# Mutating a minibinder against a Lachnospiraceae glucosaminidase-like domain

The surface covered by the binder was mostly loop, with some helix, and mixed arginines with aromatic, aliphatic and polar side chains. It belongs to a mannosyl-glycoprotein endo-beta-N-acetylglucosamidase-like domain-containing protein from Lachnospiraceae.

Target: MTLWLMNENNLAKLAKAEAEVIAAHFGLMKKRDAENAVTEYTKIAEETVATVEQMRNYLKAKNPAVAQSVLDMIPLYLSEGAAEGIRGDIAFAQSCLETGNFAFKGSAVTLDQNNFCGMGVTRRGMKGNSFGMPQLGIRAQIQHLKAYANGEPLVNPVIDPRFRYVSRGCAPYVEWLGIQENPQGRGWANGAGYGKKILAILNSITSTKA

Starting 76-residue binder: MDKTFKFLKRLAKKYPEQKTFFKGAKKQYEKKGKFSKKESAENLYQALNILDQMKRKGKSVDDDIDEAEDLLEELD

Co-folded model of the target and the binder:
């Protein structure tokens, strides 16, 4: 704790540490509580917990008008996630948050772009990135999540156009995907509680009957 | 002074509510007194993400977005 507290003003050091995830857990929490981090922090790079049926039933409940094509692509979250060692249920929950449960109300992207996470939004390309098919959009999202989660090389060829801009491993936990909650001040999204919102959806999914 | 850091420092003064990112970037910069090319790109990308989200909430940030994109292009 003392060493960690003396380094709290040094977020850059935290970002460089190969043990930054482990150090943050052990330094910010009691060691035993950090080893039980499932109750405190949710790892992104793990095996998926939710089933396809839970995700499908969650989405049908939240958006009864959801297109069948969206329901049919849900298994791709699991297969693309597994290929890269990334929880596909987290990626699906993130997509639910980003697209308003695939209603796309207020979204910078549309269903036909196959961009389910708002990827590639810039001033000069305000409409966001487009991917040729749902599998590629989900793959790009998984690759972007992997970039945040750890420094492991991609298994599939890179298609995430922003992969190289992520400070690798800066957000190994869902809670740290929000910039406001990230110990390095980095992350996927600026809004307060971004990771908490994803986890609320994920918890609803895992509580849904298969 | 590093072009990327000068830009981030100006943004930090302009948008104090975004202090978490800028504080982290400042600490990173102070370790070596400069950003590597990779660090500049990563910090400019984070600034762009923040600015894009602020624009979605109606903030007038187009000039700052343009500058961030220009700086990122200079790194290529």
């Amino acid at each position: 704790m003392t060493l960690w507290l003396m380094n709290e003003n040094n977020l850059a050091k935290l970002a460089k540490a190969e043990a930054e995830v482990i150090a943050a857990h052990f330094g910010l929490m009691k060691k035993r509580d950090a080893e039980n981090a499932v109750t405190e922090y949710t790892k992104i790079a793990e095996e998926t917990v939710a089933t396809v049926e839970q995700m499908r039933n969650y989405l049908k409940a939240k958006n009864p008008a959801v297109a069948q094509s969206v329901l049919d692509m849900i298994p791709l979250y699991l297969s693309e996630g597994a290929a890269e060692g990334i929880r596909g249920d987290i990626a699906f929950a993130q997509s639910c948050l980003e697209t308003g449960n695939f209603a796309f109300k207020g979204s910078a992207v549309t269903l036909d772009q196959n961009n389910f996470c708002g990827m590639g939004v810039t001033r000069r390309g305000m409409k966001g990135n487009s991917f040729g098919m749902p599998q590629l959009g989900i793959r790009a999202q998984i690759q972007h999540l992997k970039a945040y989660a750890n420094g492991e090389p991609l298994v599939n060829p890179v298609i995430d156009p922003r992969f190289r801009y992520v400070s690798r491993g800066c957000a190994p936990y869902v809670e740290w995907l929000g910039i406001q909650e990230n110990p390095q001040g980095r992350g996927w999204a600026n809004g307060a509680g971004y990771g908490k919102k994803i986890l609320a959806i994920l918890n609803s999914i895992t509580s849904t009957k298969a | 002074m590093d072009k990327t850091f000068k830009f981030l420092k100006r943004l930090a003064k302009k948008y104090p509510e975004q202090k978490t990112f800028f504080k982290g970037a400042k600490k990173q910069y102070e370790k070596k007194g400069k950003f590597s090319k990779k660090e500049s790109a990563e910090n400019l990308y984070q600034a762009l993400n923040i600015l894009d989200q602020m624009k979605r909430k109606g903030k007038s940030v187009d000039d700052d977005i343009d500058e961030a994109e220009d700086l990122l292009e200079e790194l290529d």

Binder helix 3 ran across the site, from target Y165 to N190. Helix 2 lay by target Q180 and R186, while helix 4 faced target R123 and R124.

All structures and binding effects here are computed predictions, not experimental results. Each mutant was made from, and compared with, the template: the best design up to that point.

## 1. F21→V

F21→V, in helix 2, underperformed in silico. Phenylalanine had only brushed target I179 and G185, whereas valine rested against I179. However, binder T20, Q28 and I50 lost their contacts with target Q180, R186 and I179, respectively, perhaps outweighing this and new polar contacts elsewhere.

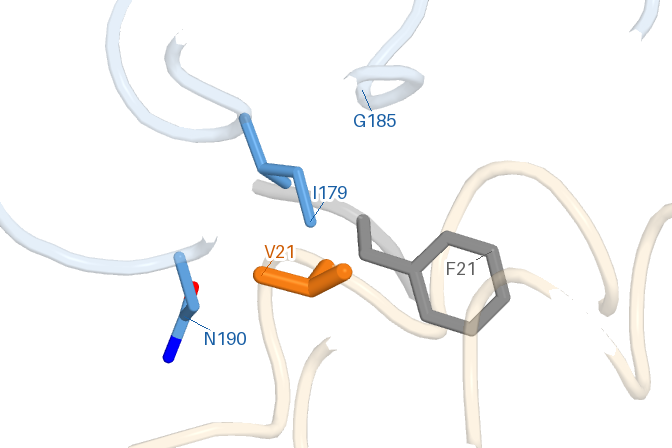
F21→V beside target I179, G185 and N190, with the old side chain gray, the new one orange and target residues blue. Dashes in these pictures mark polar contacts in a single prediction; a bond that most other predictions lack is treated as absent in the text.

## 2. T20→V

Predicted binding was stronger with T20→V, which became the template. In helix 2, threonine had leaned on target Q180; valine lightly touched I179, Q180, N182 and G185. The contacts do not explain the gain, though swapping a hydroxyl for a methyl may make this position easier to shield from water.

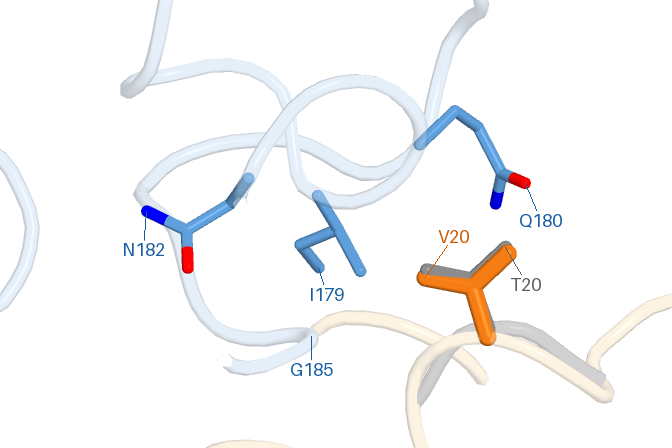
T20→V with target I179, Q180, N182 and G185.

## 3. R56→F

R56→F, in helix 3, left predicted binding about the same and was not kept. Arginine had no steady partner, while the ring lay against target G106, S107 and A108. Binder D62 and D66 lost their hold on target R123, possibly cancelling the benefit.

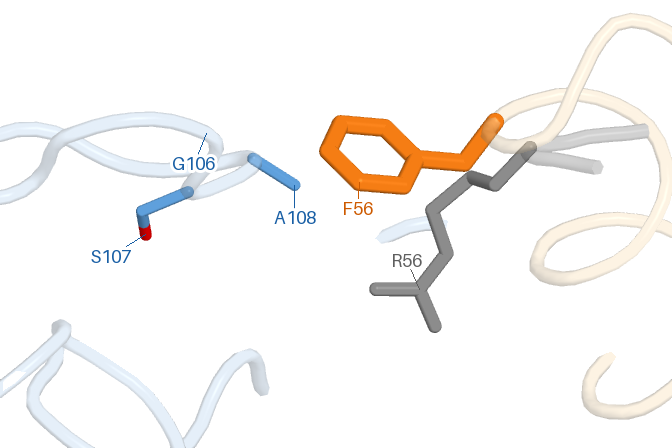
R56→F with target G106, S107 and A108.

## 4. D52→W

With D52→W, predicted binding was far weaker. The helix 3 aspartate had touched target V121, and tryptophan extended this to T122 and M126. Added contact evidently was not enough; the indole may have been too bulky, or the negative charge useful near this arginine-bearing loop.

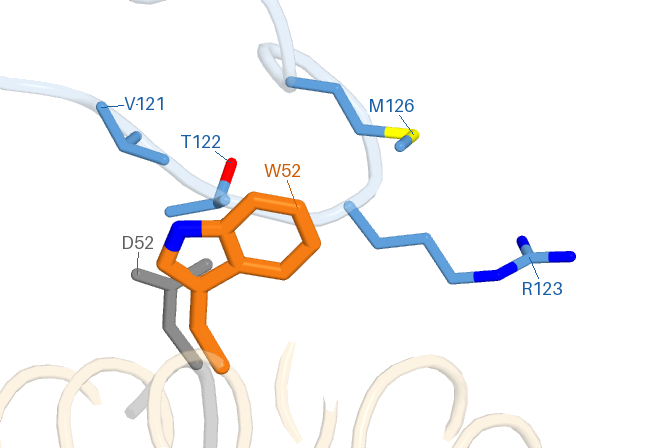
D52→W with target V121, T122, R123 and M126.

## 5. Y45→W

Y45→W outperformed the template in silico and replaced it, carrying V20 along. Tyrosine, in helix 3, had met target H144, R162 and Y165; tryptophan kept only R162 and Y165. Its broader ring may cover those flat side chains better, making up for the loss of binder L72's contact with target Y165 and binder D76's salt bridge to target R164.

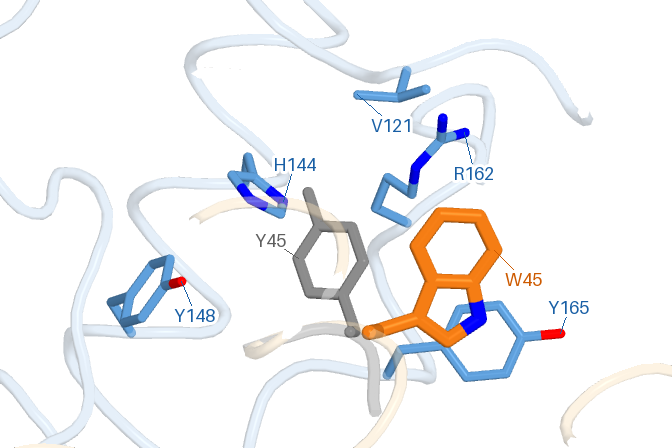
Y45→W with target V121, H144, Y148, R162 and Y165.

## 6. N43→Q

Lengthening a helix 3 amide with N43→Q weakened predicted binding. Both side chains merely grazed target R186, so local contacts offer no explanation. Further along, binder Q53 lost its hydrogen bond to the target's W188 backbone, a possible cause.

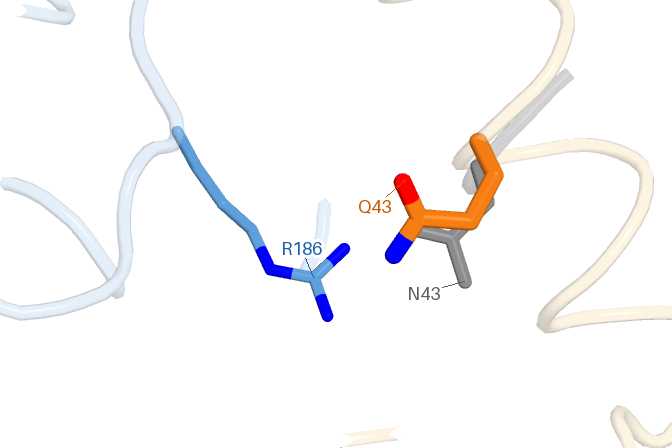
N43→Q with target R186.

## 7. A41→Q

A41→Q performed about as well as the template in silico and was not adopted. Alanine and glutamine both sat against target Y165 from helix 3, and the longer side chain found no additional partner.

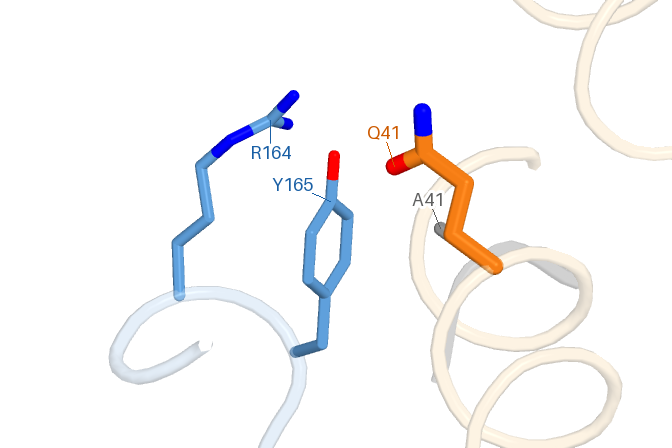
A41→Q with target R164 and Y165.

## 8. K55→A

Predicted binding was weaker after K55→A in helix 3. Lysine had lain against target M126, probably through its hydrocarbon stem, while alanine had no lasting target contact. The bond from binder Q53 to target W188 also disappeared.

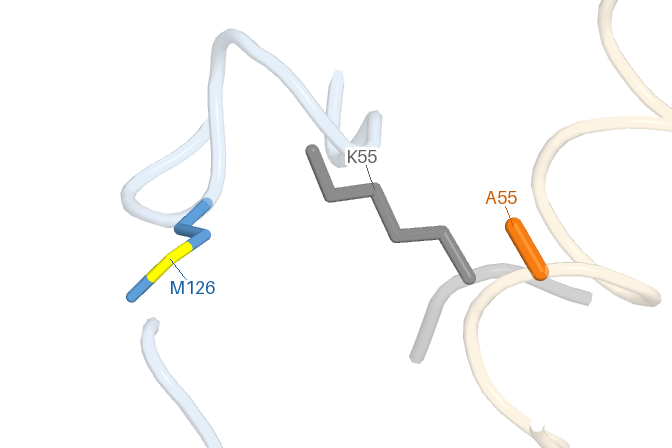
K55→A with target M126.

## 9. W45→E

The W45→E mutant underperformed in silico. Glutamate retained contact with target R162 and Y165 and added a salt bridge to R162. But the binder shifted, forming new contacts while its V20, Q28 and A41 let go of target Q180, R186 and Y165. An aromatic face seemed to serve better here than a complementary charge.

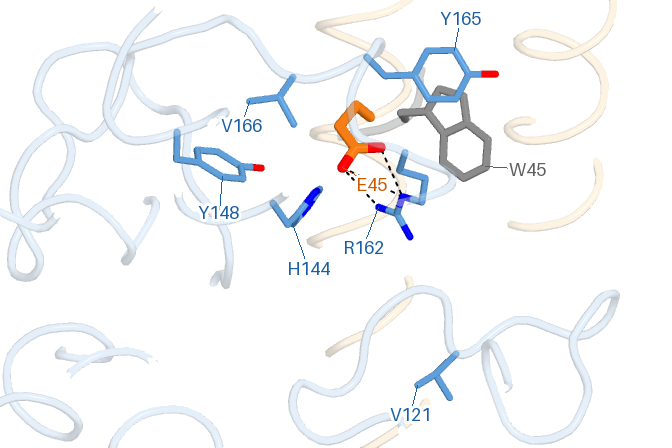
W45→E with target V121, H144, Y148, R162, Y165 and V166.

## 10. K55→G

K55→G gave weaker predicted binding. As with alanine, the contact with target M126 vanished, along with binder Q53's bond to target W188; binder A41 also left target Y165. Glycine may additionally have loosened helix 3.

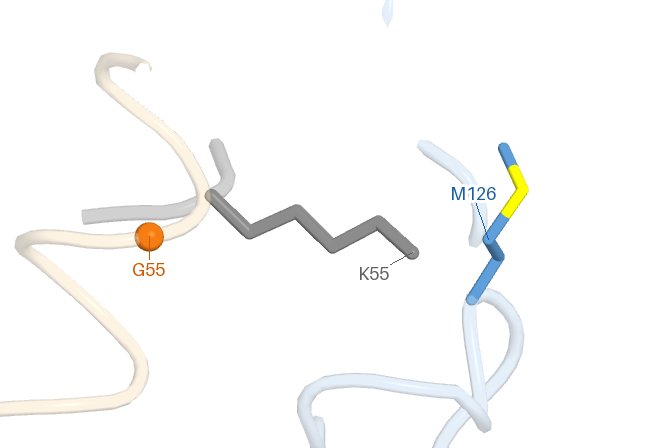
K55→G with target M126.

## 11. Q53→H

Q53→H, in helix 3, underperformed by a wide margin in silico. Glutamine had hydrogen-bonded to the backbone of target W188 and N190 while nestling against A189 and N190. Histidine bonded to N190 and touched G191, but gave up those backbone bonds. The rigid ring probably could not reproduce the flexible amide's geometry.

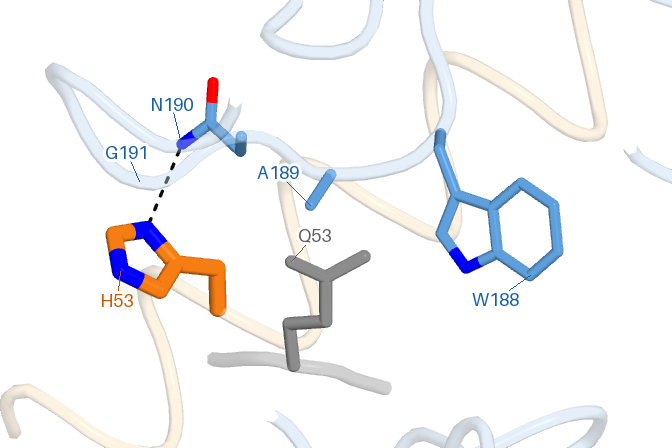
Q53→H with target W188, A189, N190 and G191.

## 12. R56→P

Predicted binding weakened with R56→P. Arginine had only skimmed target A108 and G118 in this template, and proline made no stable contact. Since phenylalanine had been tolerated here, the likelier cause was proline disturbing helix 3, as it lacks a backbone NH.

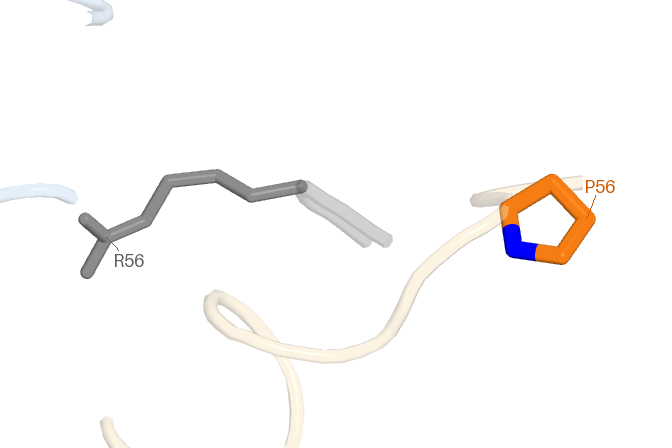
R56→P, with the old binder laid onto the new pose and no target residue close enough to draw.

## 13. G24→N

In helix 2, G24→N underperformed in silico. Glycine had made glancing contact with target Q184, and asparagine pressed against it more fully. The contacts leave the result unexplained, although there may be little room for a side chain here.

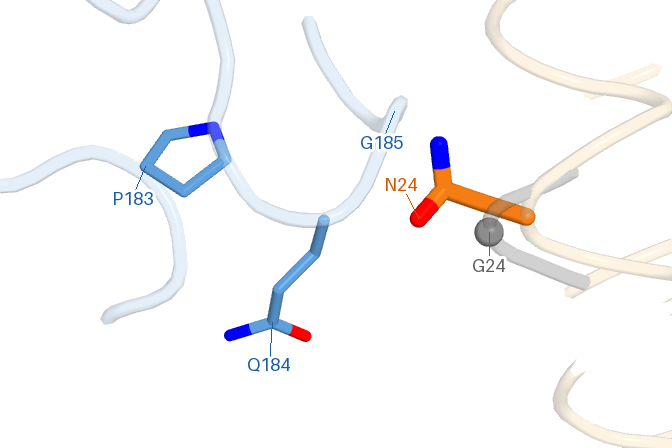
G24→N with target P183, Q184 and G185.

## 14. I50→K

I50→K made predicted binding much weaker. Isoleucine, in helix 3, had fitted against target I179 and N190. The lysine mutant could not be placed reliably, so its contacts are unknown; burying a charge against nonpolar I179 would plausibly be costly.

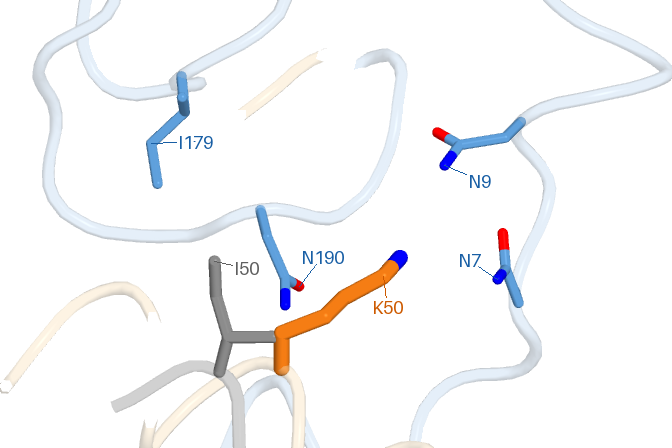
I50→K with target N7, N9, I179 and N190.

## 15. K55→I

The K55→I mutant greatly underperformed in silico. Isoleucine met target R123 and R124 instead of M126, and binder Q53 lost its contact with target A189 and its backbone bonds to W188 and N190. Every replacement for K55 had lost both M126 and the W188 bond, suggesting that lysine helped position helix 3.

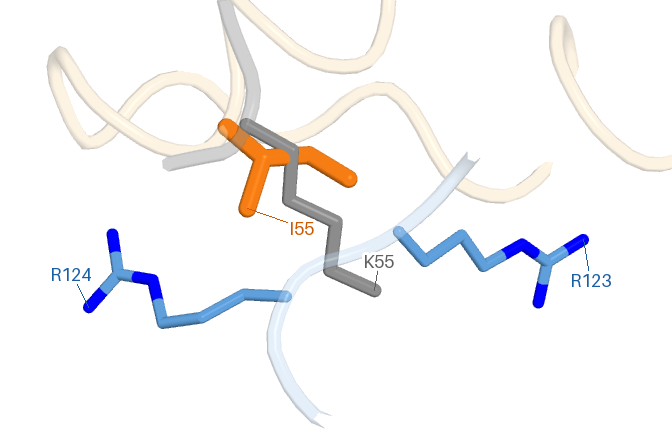
K55→I with target R123 and R124, the old binder laid onto the new pose.

## 16. V20→D

Predicted binding was far weaker for V20→D. Valine had rested on target Q180 in the template, whereas aspartate left the binder's placement uncertain. Together with valine's advantage over threonine, this suggested a preference for a nonpolar side chain.

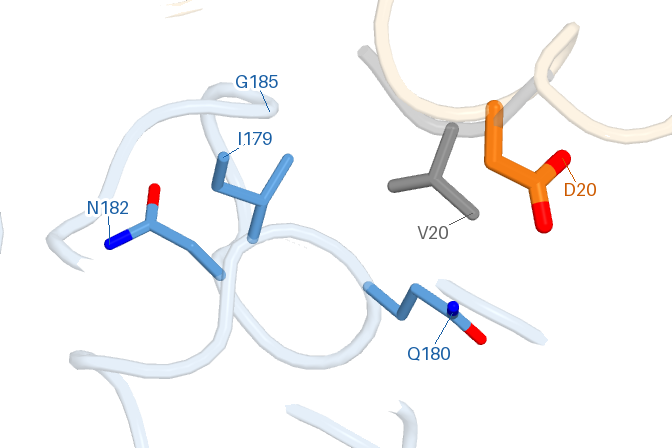
V20→D with target I179, Q180, N182 and G185.

## 17. F21→L

F21→L fell far below the template in silico, and no dependable binding arrangement emerged. Phenylalanine's faint contacts with target I179 and G185 hardly account for this. Because valine had also underperformed, the ring may support the binder's own fold.

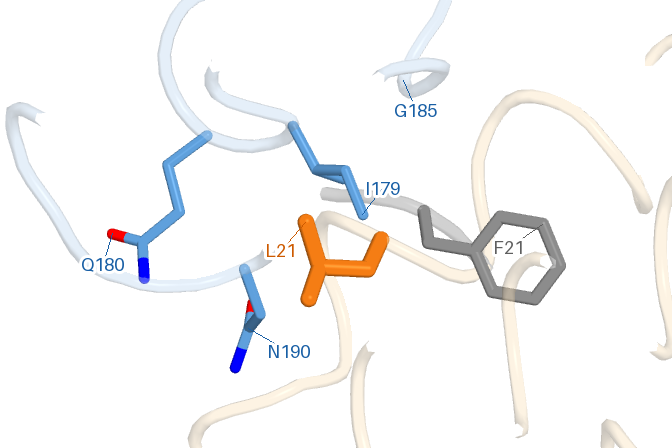
F21→L with target I179, Q180, G185 and N190.

## The final design and what the target wants

The best design overall was mutant 5, carrying T20→V and Y45→W. It far outperformed the starting binder in silico, and its interface was confidently predicted.

Final binder: MDKTFKFLKRLAKKYPEQKVFFKGAKKQYEKKGKFSKKESAENLWQALNILDQMKRKGKSVDDDIDEAEDLLEELD

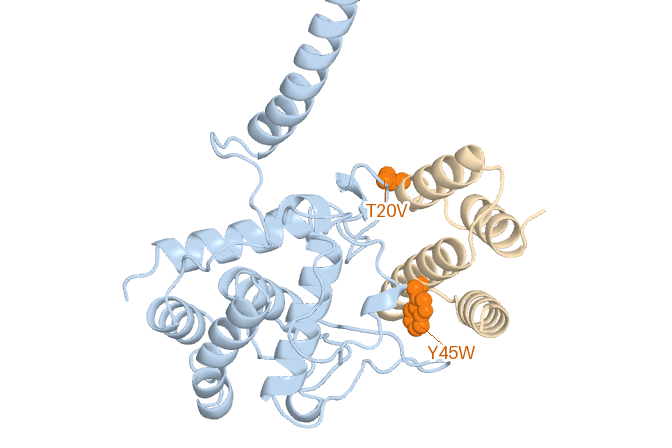
The whole final complex, with the target pale blue, the binder pale orange and the side chains that differ from the start as orange spheres.

The predictions favor an interface centred on binder helix 3: a broad aromatic at 45 against target R162 and Y165, hydrophobic I50 against target I179 and N190, and glutamine at 53 bonding to the target's W188 and N190 backbone. They also favor long-chained lysine at 55 beside target M126, and small, nonpolar valine at 20 by target Q180.

Other modelled contacts were never mutated directly. Binder E42 met target Y165, V166 and S167; binder Q28 and Q46 bonded to target R186 and G187; and binder E69 and D70 formed salt bridges with target R124.

Binder F21, G24, N43 and D52 were better left unchanged, while glutamine at 41 and phenylalanine at 56 were tolerated without benefit. The predictions argue against the charged replacements tried at 20, 45 and 50, tryptophan at 52, histidine at 53, short or branched side chains at 55, and proline at 56. They favor preserving the bonds to the target's backbone over simply adding contact.